Researcher: The target is a 4Fe-4S Wbl-type domain-containing protein from Streptosporangiaceae, and the binder is a 63-residue minibinder.

Target sequence: MDTSRSASDHNRLEQAVAELAEWAALPEGVVDFHDGGDGRWGVTTAVSRDGEYQTSPCARCPWRKDAPLGAFPPEVYRHSASTTYDMSVHIFSCHACTAEQPKTCAGFLLRGAADNLAIRRRNHDYSDVHAGGAELYDSYRDMAIANGVDPDDPALAPCRGDRHGRAGADWTPPPADATGGPR

Starting design: MTKREQVIAYYLGLLAVPWNYRREVRDDGSLSDKERDRLLDAATGQYVVLFDQVIAALNALKQ

Structure prediction before any mutation:
């Protein structure tokens, strides 16, 4: 057995469990703000356990290929990349929602959520989520690059380059009666 | 060591099993995409059970 690989995996697990402990201690509501660096835009992080989501991309959804490029500074796209990392507990919220009533983005569910731990814990059937005629980026990586993030940026290294959603007609949810619906 | 640290240490050994298996499945180039996704979902389900137990144990410490 390769002990060096096992040691690296153990360190990642310790970090993941430490994040879990911090998350479990947080109250619902806004807990952080990440400045985009332009004095106007940033990323608000809010704890929400109600599981609301959009069933189709909103008109200004950044996952749409017809979205205005550069609507946010590159730092916003770099920061939000973590929502698509393997086993992430961070969920990409709809641009049109407030931090007080966040809803999971339909584009994220369709293109970026496959490996998201928080989404898998919901155990919800997202077959009612559709692109609604919108042409979407295949991945978060593609969206970020289109909006000016360097393809070699360290924030994009963990991002998959392929389509990896957890919604729509081709996805089969875990049995709903095992965990119940979102809270 | 605090009570929170003791809870986390106890669960680290339990969580490592589905965590490591999930990583092996993810790295297995011989699997089709469908079979990989199926095995990842199953292993993540095992992880989620333990994850929820950690949350419950940490919440019990809040009194």
């Amino acid at each position: 057995m390769d002990t060096s690989r096992s040691a690296s995996d153990h360190n990642r697990l310790e970090q993941a469990v430490a994040e879990l402990a911090e998350w479990a201690a947080l109250p619902e509501g806004v807990v952080d703000f990440h400045d985009g660096g332009d004095g106007r835009w940033g990323v608000t992080t809010a704890v929400s356990r109600d599981g609301e989501y959009q069933t189709s991309p909103c008109a200004r959804c950044p996952w749409r290929k017809d979205a205005p490029l550069g609507a946010f500074p590159p730092e916003v796209y770099r920061h939000s990349a973590s929502t698509t990392y393997d086993m992430s507990v961070h969920i990409f919220s709809c641009h049109a929602c407030t931090a007080e009533q966040p809803k999971t983005c339909a584009g994220f569910l369709l293109r970026g959520a496959a490996d998201n731990l928080a989404i898998r814990r919901r155990n919800h059937d997202y077959s009612d989520v559709h692109a609604g005629g919108a042409e979407l980026y295949d991945s978060y990586r593609d969206m970020a690059i289109a909006n000016g993030v360097d393809p070699d940026d360290p924030a994009l290294a963990p991002c998959r380059g392929d389509r990896h959603g957890r919604a729509g007609a081709d996805w089969t949810p875990p049995p709903a009666d095992a965990t119940g619906g979102p809270r | 060591m605090t009570k929170r640290e003791q809870v986390i240490a106890y669960y680290l050994g339990l969580l490592a099993v589905p965590w490591n298996y999930r990583r092996e499945v993810r790295d297995d180039g011989s699997l089709s995409d469908k079979e990989r996704d199926r095995l990842l979902d199953a292993a993540t389900g095992q992880y989620v059970v333990l994850f929820d137990q950690v949350i419950a144990a940490l919440n019990a410490l809040k009194q």

How does the binder sit?

Modeller: All structures and binding outcomes here are computed, not measured. On binder helix 1, Leu12, Leu15 and Trp19 gather around target Leu13, while Arg22 and Arg26 pair with target Asp86 and Asp115. On helix 2, Phe51 rests against target Leu20, and Asp41 and Asp52 form salt bridges with target Arg120 and Arg121, respectively.

Researcher: What do the binder edits aspartate 41 to glutamate and valine 48 to glutamate do?

Modeller: They bring a large predicted loss. Asp41 pairs with target Arg120 and Arg166, and Val48 lies against target Arg121. The variant cannot be placed reliably, so extra negative charge near these arginines seems insufficient in itself.

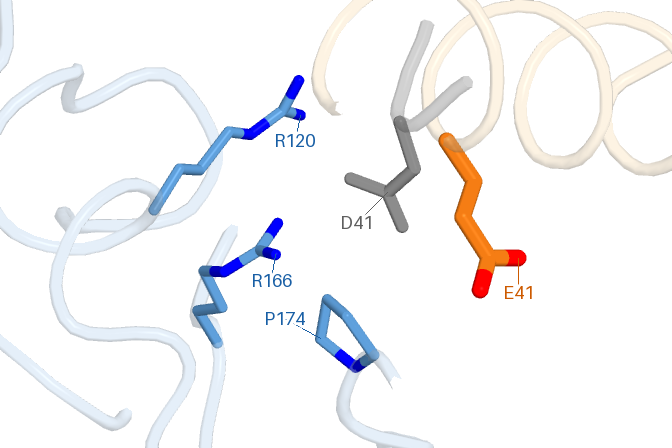
Aspartate 41 to glutamate, overlaid on the reference pose, with the old side chain gray, the new orange, and target Arg120, Arg166 and Pro174 blue. Each close-up shows one of several predicted models, with close polar atoms joined by dashes; the discussion ignores those that don't recur across predictions.

Researcher: And leucine 58 to tyrosine?

Modeller: Predicted binding is essentially unchanged. Leucine only grazes target Ala21, and tyrosine finds no lasting partner. The start remains the reference, the design each variant builds on and is compared with.

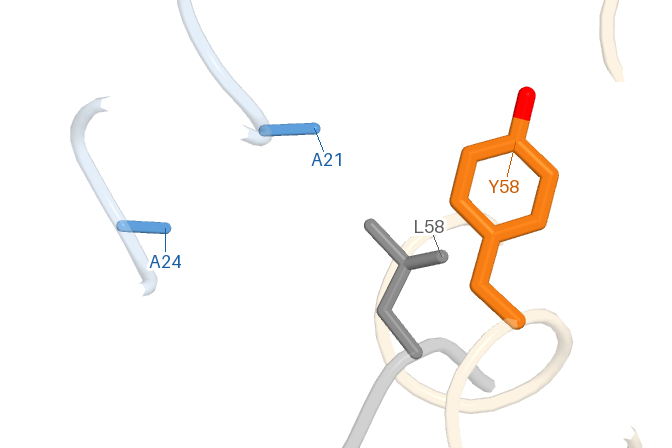
Leucine 58 to tyrosine, near target Ala21 and Ala24.

Researcher: What about aspartate 27 to alanine?

Modeller: That is a predicted gain, and it becomes the reference. Neither side chain holds a target contact. Binder Ile55 newly meets target Ala21, but the contacts offer no direct explanation.

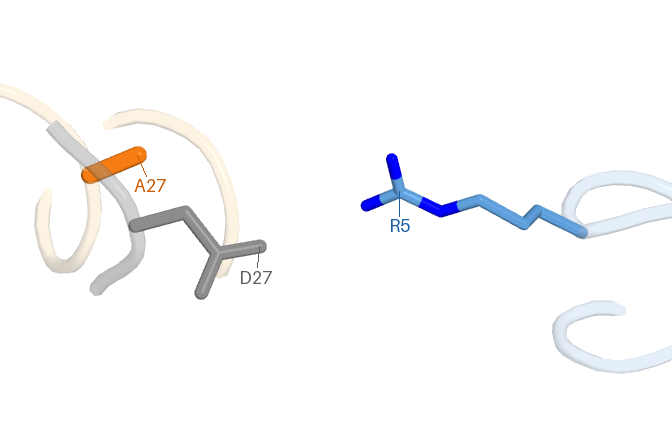
Aspartate 27 to alanine, with target Arg5.

Researcher: Valine 17 to tryptophan, with aspartate 41 to glutamine?

Modeller: The pair is predicted to weaken binding greatly. Val17 has no stable target contact, whereas Asp41 bridges to target Arg120 and Arg166. No dependable pose emerges. Removing the charge may be responsible, though that edit is not isolated.

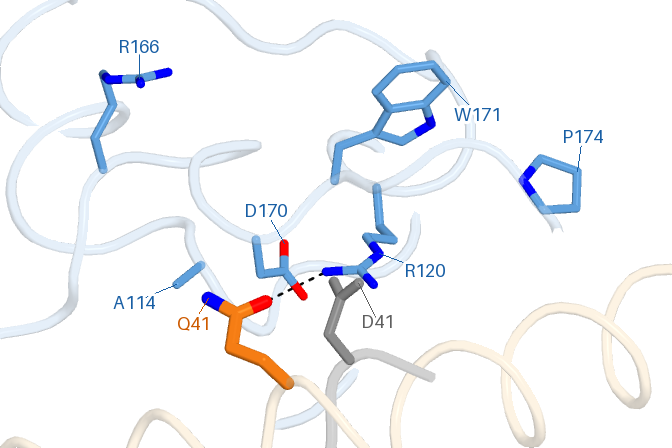
Aspartate 41 to glutamine, near target Arg120 and Arg166.

Researcher: Valine 17 to tyrosine, with tyrosine 21 to leucine?

Modeller: A predicted loss follows. Neither position engages the target steadily, before or after. Binder Asp41 stops packing against target Arg120, but why is unclear.

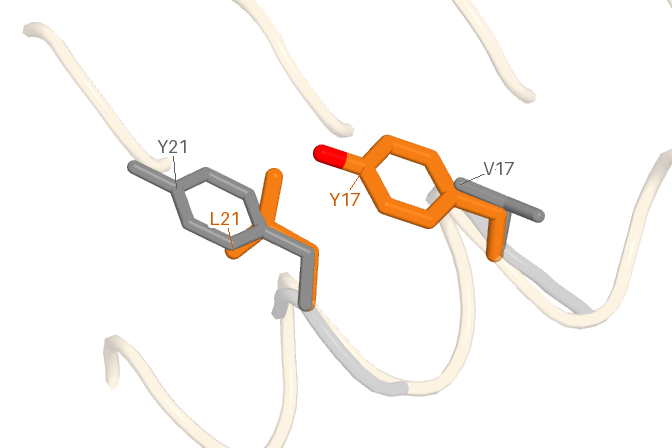
Valine 17 to tyrosine and tyrosine 21 to leucine, with the old binder overlaid on the new pose and no target residue close enough to draw.

Researcher: How about tryptophan 19 to phenylalanine and arginine 22 to lysine?

Modeller: Together they are predicted to strengthen binding, and both enter the reference. Phe19 keeps target Leu13 and Met87 and trades Ala16 for Asp9. Lys22 pairs with target Asp86 and Asp115, where the previous reference's arginine reaches only Asp86. The binder shifts, and its Tyr47 gains a hydrogen bond to target Asp86. Lysine may suit this acidic patch, but neither edit can take sole credit.

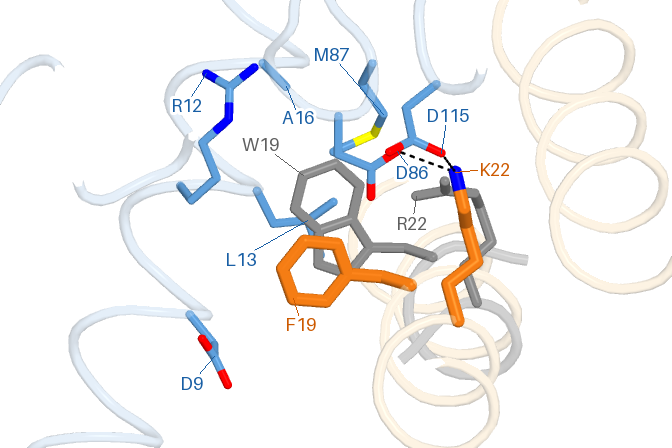
Tryptophan 19 to phenylalanine and arginine 22 to lysine, with target Asp9, Leu13, Asp86, Met87 and Asp115.

Researcher: Threonine 44 to lysine, plus glycine 45 to tyrosine?

Modeller: The predicted loss is large. Thr44 rests on target Arg120, which Gly45 only brushes. Lys44 pairs with target Asp115 but puts positive charge beside Arg120, while Tyr45 reaches target Asn123, Trp171 and Pro174. The binder moves, and its Asp41 loses a backbone hydrogen bond with target Arg120. The new contacts apparently fail to compensate.

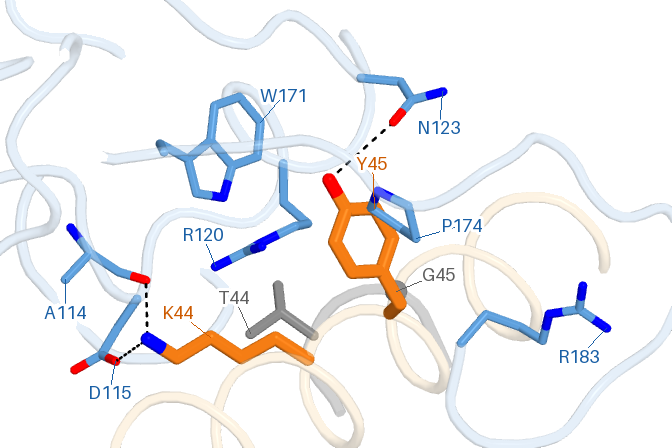
Threonine 44 to lysine and glycine 45 to tyrosine, with target Asp115, Arg120, Asn123, Trp171 and Pro174.

Researcher: And threonine 44 to lysine alone?

Modeller: It too is predicted to weaken binding sharply, leaving no reliable pose. A long, positive side chain probably fits poorly where compact threonine meets target Arg120.

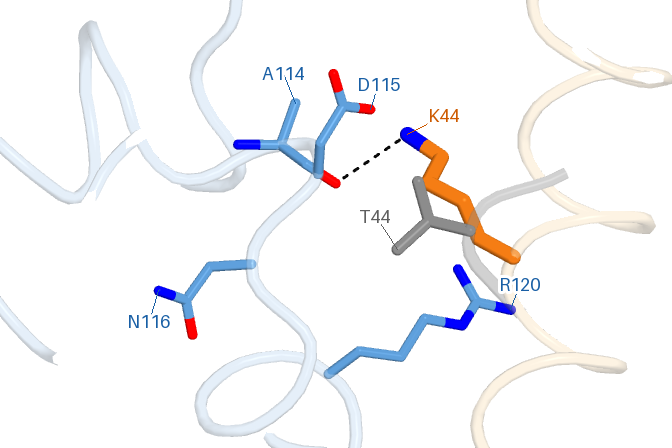
Threonine 44 to lysine, near target Asp115 and Arg120.

Researcher: Lysine 22 to leucine, with arginine 26 to glutamine?

Modeller: That gives a large predicted loss. Both original residues pair with target Asp115, and Lys22 also with target Asp86. Neutral replacements cannot form those salt bridges, which may explain why the binder's placement becomes uncertain.

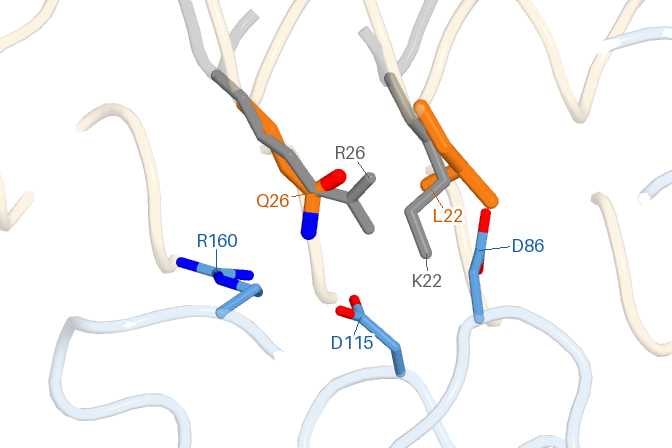
Lysine 22 to leucine and arginine 26 to glutamine, overlaid on the reference pose, with target Asp86, Asp115 and Arg160.

Researcher: What happens with arginine 4 to isoleucine and aspartate 52 to tyrosine?

Modeller: Binding is predicted to weaken greatly. Arg4's faint touch on target Ala21 and Asp52's salt bridge with target Arg121 give way to no lasting contacts. The binder shifts, separating its Lys22 from target Asp115 and breaking its Tyr47 hydrogen bond to target Asp86.

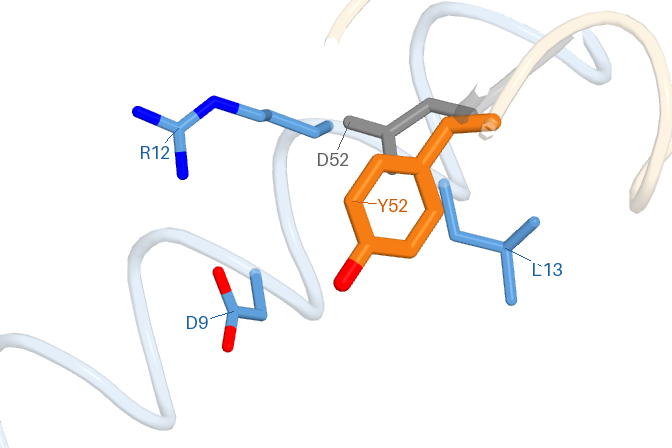
Aspartate 52 to tyrosine, with the old binder overlaid on the new pose, near target Asp9, Arg12 and Leu13.

Researcher: And arginine 4 to isoleucine with aspartate 52 to valine?

Modeller: Again there is a large predicted loss. In an altered pose, Ile4 just grazes target Ala24, and Val52 target Arg12. The salt bridge and the binder's Tyr47 hydrogen bond are gone. Both variants replace Arg4 and Asp52, so either removal could matter.

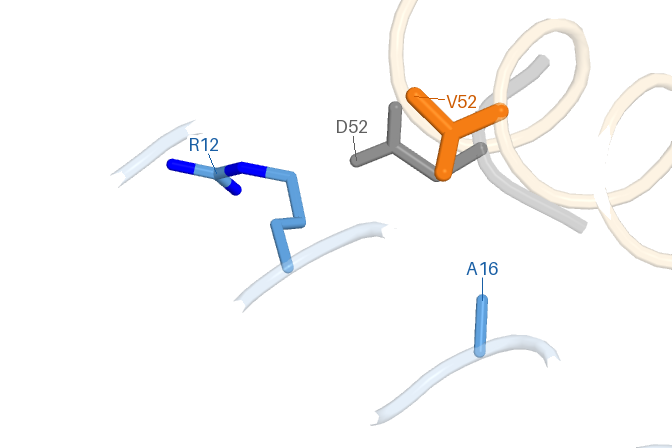
Aspartate 52 to valine, with the old binder overlaid on the new pose, near target Arg12 and Ala16.

Researcher: Arginine 26 to lysine?

Modeller: This is predicted to weaken binding. Lysine still lies against target Arg160 but lacks arginine's salt bridge to target Asp115. The charge is the same, so arginine's reach and broad tip probably matter.

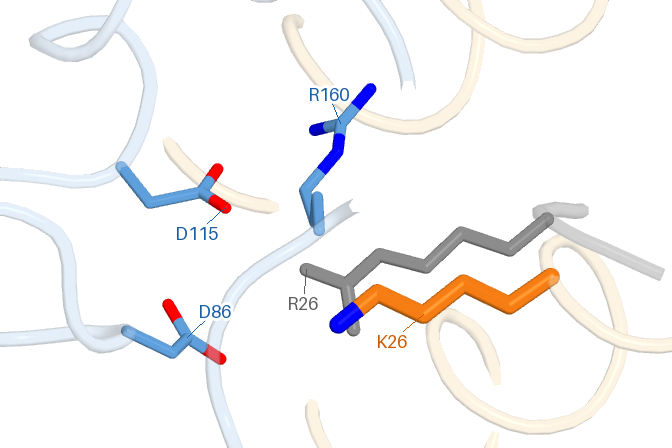
Arginine 26 to lysine, with target Asp86, Asp115 and Arg160.

Researcher: Lysine 22 to isoleucine?

Modeller: The edit causes a large predicted loss, with no trustworthy pose. A branched hydrocarbon cannot replace lysine's pairing with target Asp86 and Asp115, suggesting this position needs positive charge.

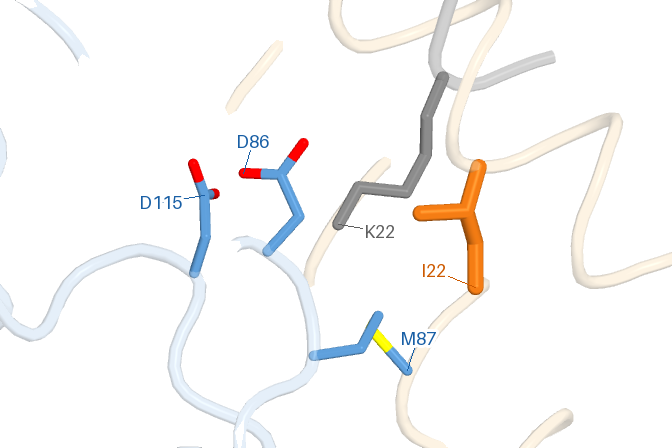
Lysine 22 to isoleucine, with target Asp86, Met87 and Asp115.

Researcher: Leucine 12 to lysine, with aspartate 52 to isoleucine?

Modeller: Predicted binding holds about level, so the reference stays. Lys12 keeps leucine's packing against target Leu13, Glu14 and Val17 and adds a salt bridge to Glu14. The pose shifts, and Ile52 lacks the bridge to target Arg121. The effects may cancel, or Asp52 may be dispensable.

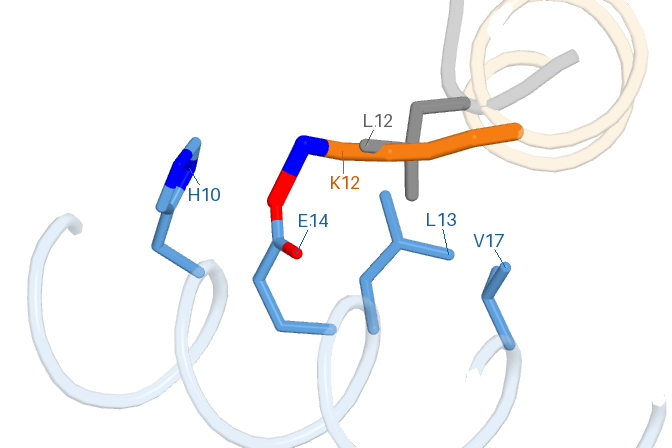
Leucine 12 to lysine, with target Leu13, Glu14 and Val17.

Researcher: Phenylalanine 19 to tryptophan, with tyrosine 47 to glutamine?

Modeller: They give a large predicted gain and form the new reference. Restored Trp19 keeps phenylalanine's partners, adds target Arg12 and Asp86, and hydrogen-bonds to target Asp9, which phenylalanine's ring cannot do. Gln47 preserves tyrosine's hydrogen bond to target Asp86 and contact with Met87, and also meets target Leu117. Binder Arg23 gains a salt bridge to target Asp86. Slimmer glutamine may help the larger ring settle, but the edits' contributions are not separated.

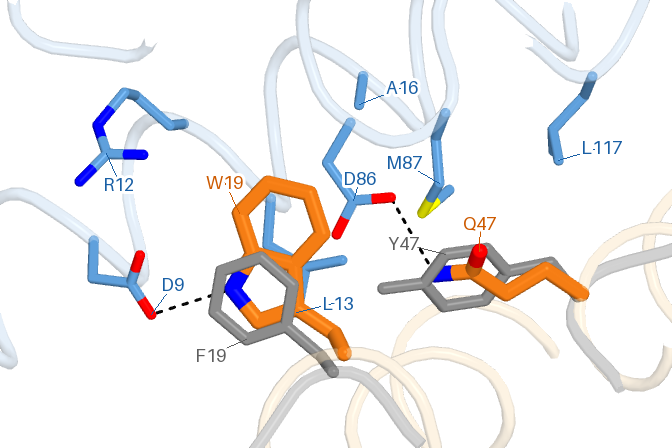
Phenylalanine 19 to tryptophan and tyrosine 47 to glutamine, with target Asp9, Arg12, Asp86, Met87 and Leu117.

Researcher: Tryptophan 19 to glutamate, with phenylalanine 51 to leucine?

Modeller: A large predicted loss results. Glu19 gives up most of tryptophan's packing and sets negative charge beside target Asp9. Leu51 retains target Leu20 and Leu117 but loses Trp23, Val89 and Arg121, and the binder shifts. Repulsion and reduced packing may both contribute.

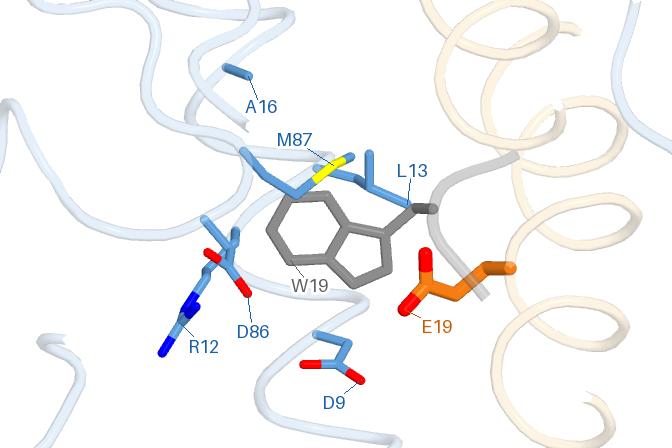
Tryptophan 19 to glutamate, with target Asp9, Arg12, Leu13 and Met87.

Researcher: Which design ranks highest overall?

Modeller: The one carrying Lys22, Ala27 and Gln47, with the original Trp19. It shows a large predicted gain over the start, and its interface is modelled with confidence.

Final design: MTKREQVIAYYLGLLAVPWNYKREVRADGSLSDKERDRLLDAATGQQVVLFDQVIAALNALKQ

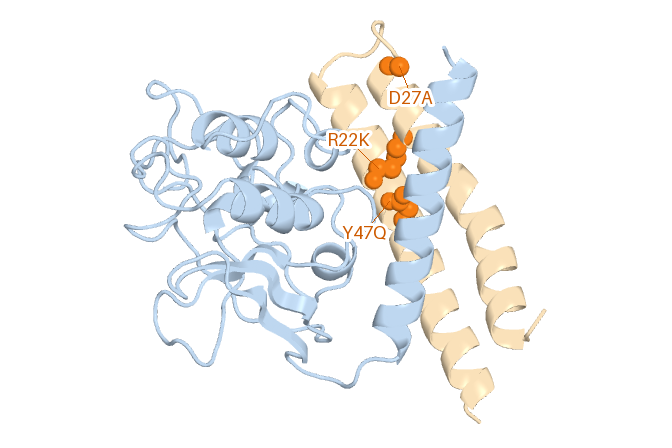
The final complex, with the target pale blue, the binder pale orange and side chains that differ from the start as orange spheres.

Researcher: What does this target want from a binder?

Modeller: The predictions favor positive side chains facing target Asp86 and Asp115: lysine at binder position 22 and arginine at 26. Beside target Arg120, they favor aspartate at 41 and compact threonine at 44. Aromatic rings supply broad packing, with Trp19 against target Asp9, Leu13 and Met87, and Phe51 against target Leu20, Trp23 and Leu117. Hydrogen-bonding Gln47 is favored alongside Trp19, and Ala27 helps for unclear reasons. The evidence at binder positions 19, 41, 47 and 51 comes only from paired edits.

The predictions argue against a hydrophobic residue at 22, lysine at 26 or 44, replacing both aromatic rings at once, and swapping Arg4 and Asp52 together for hydrophobic residues.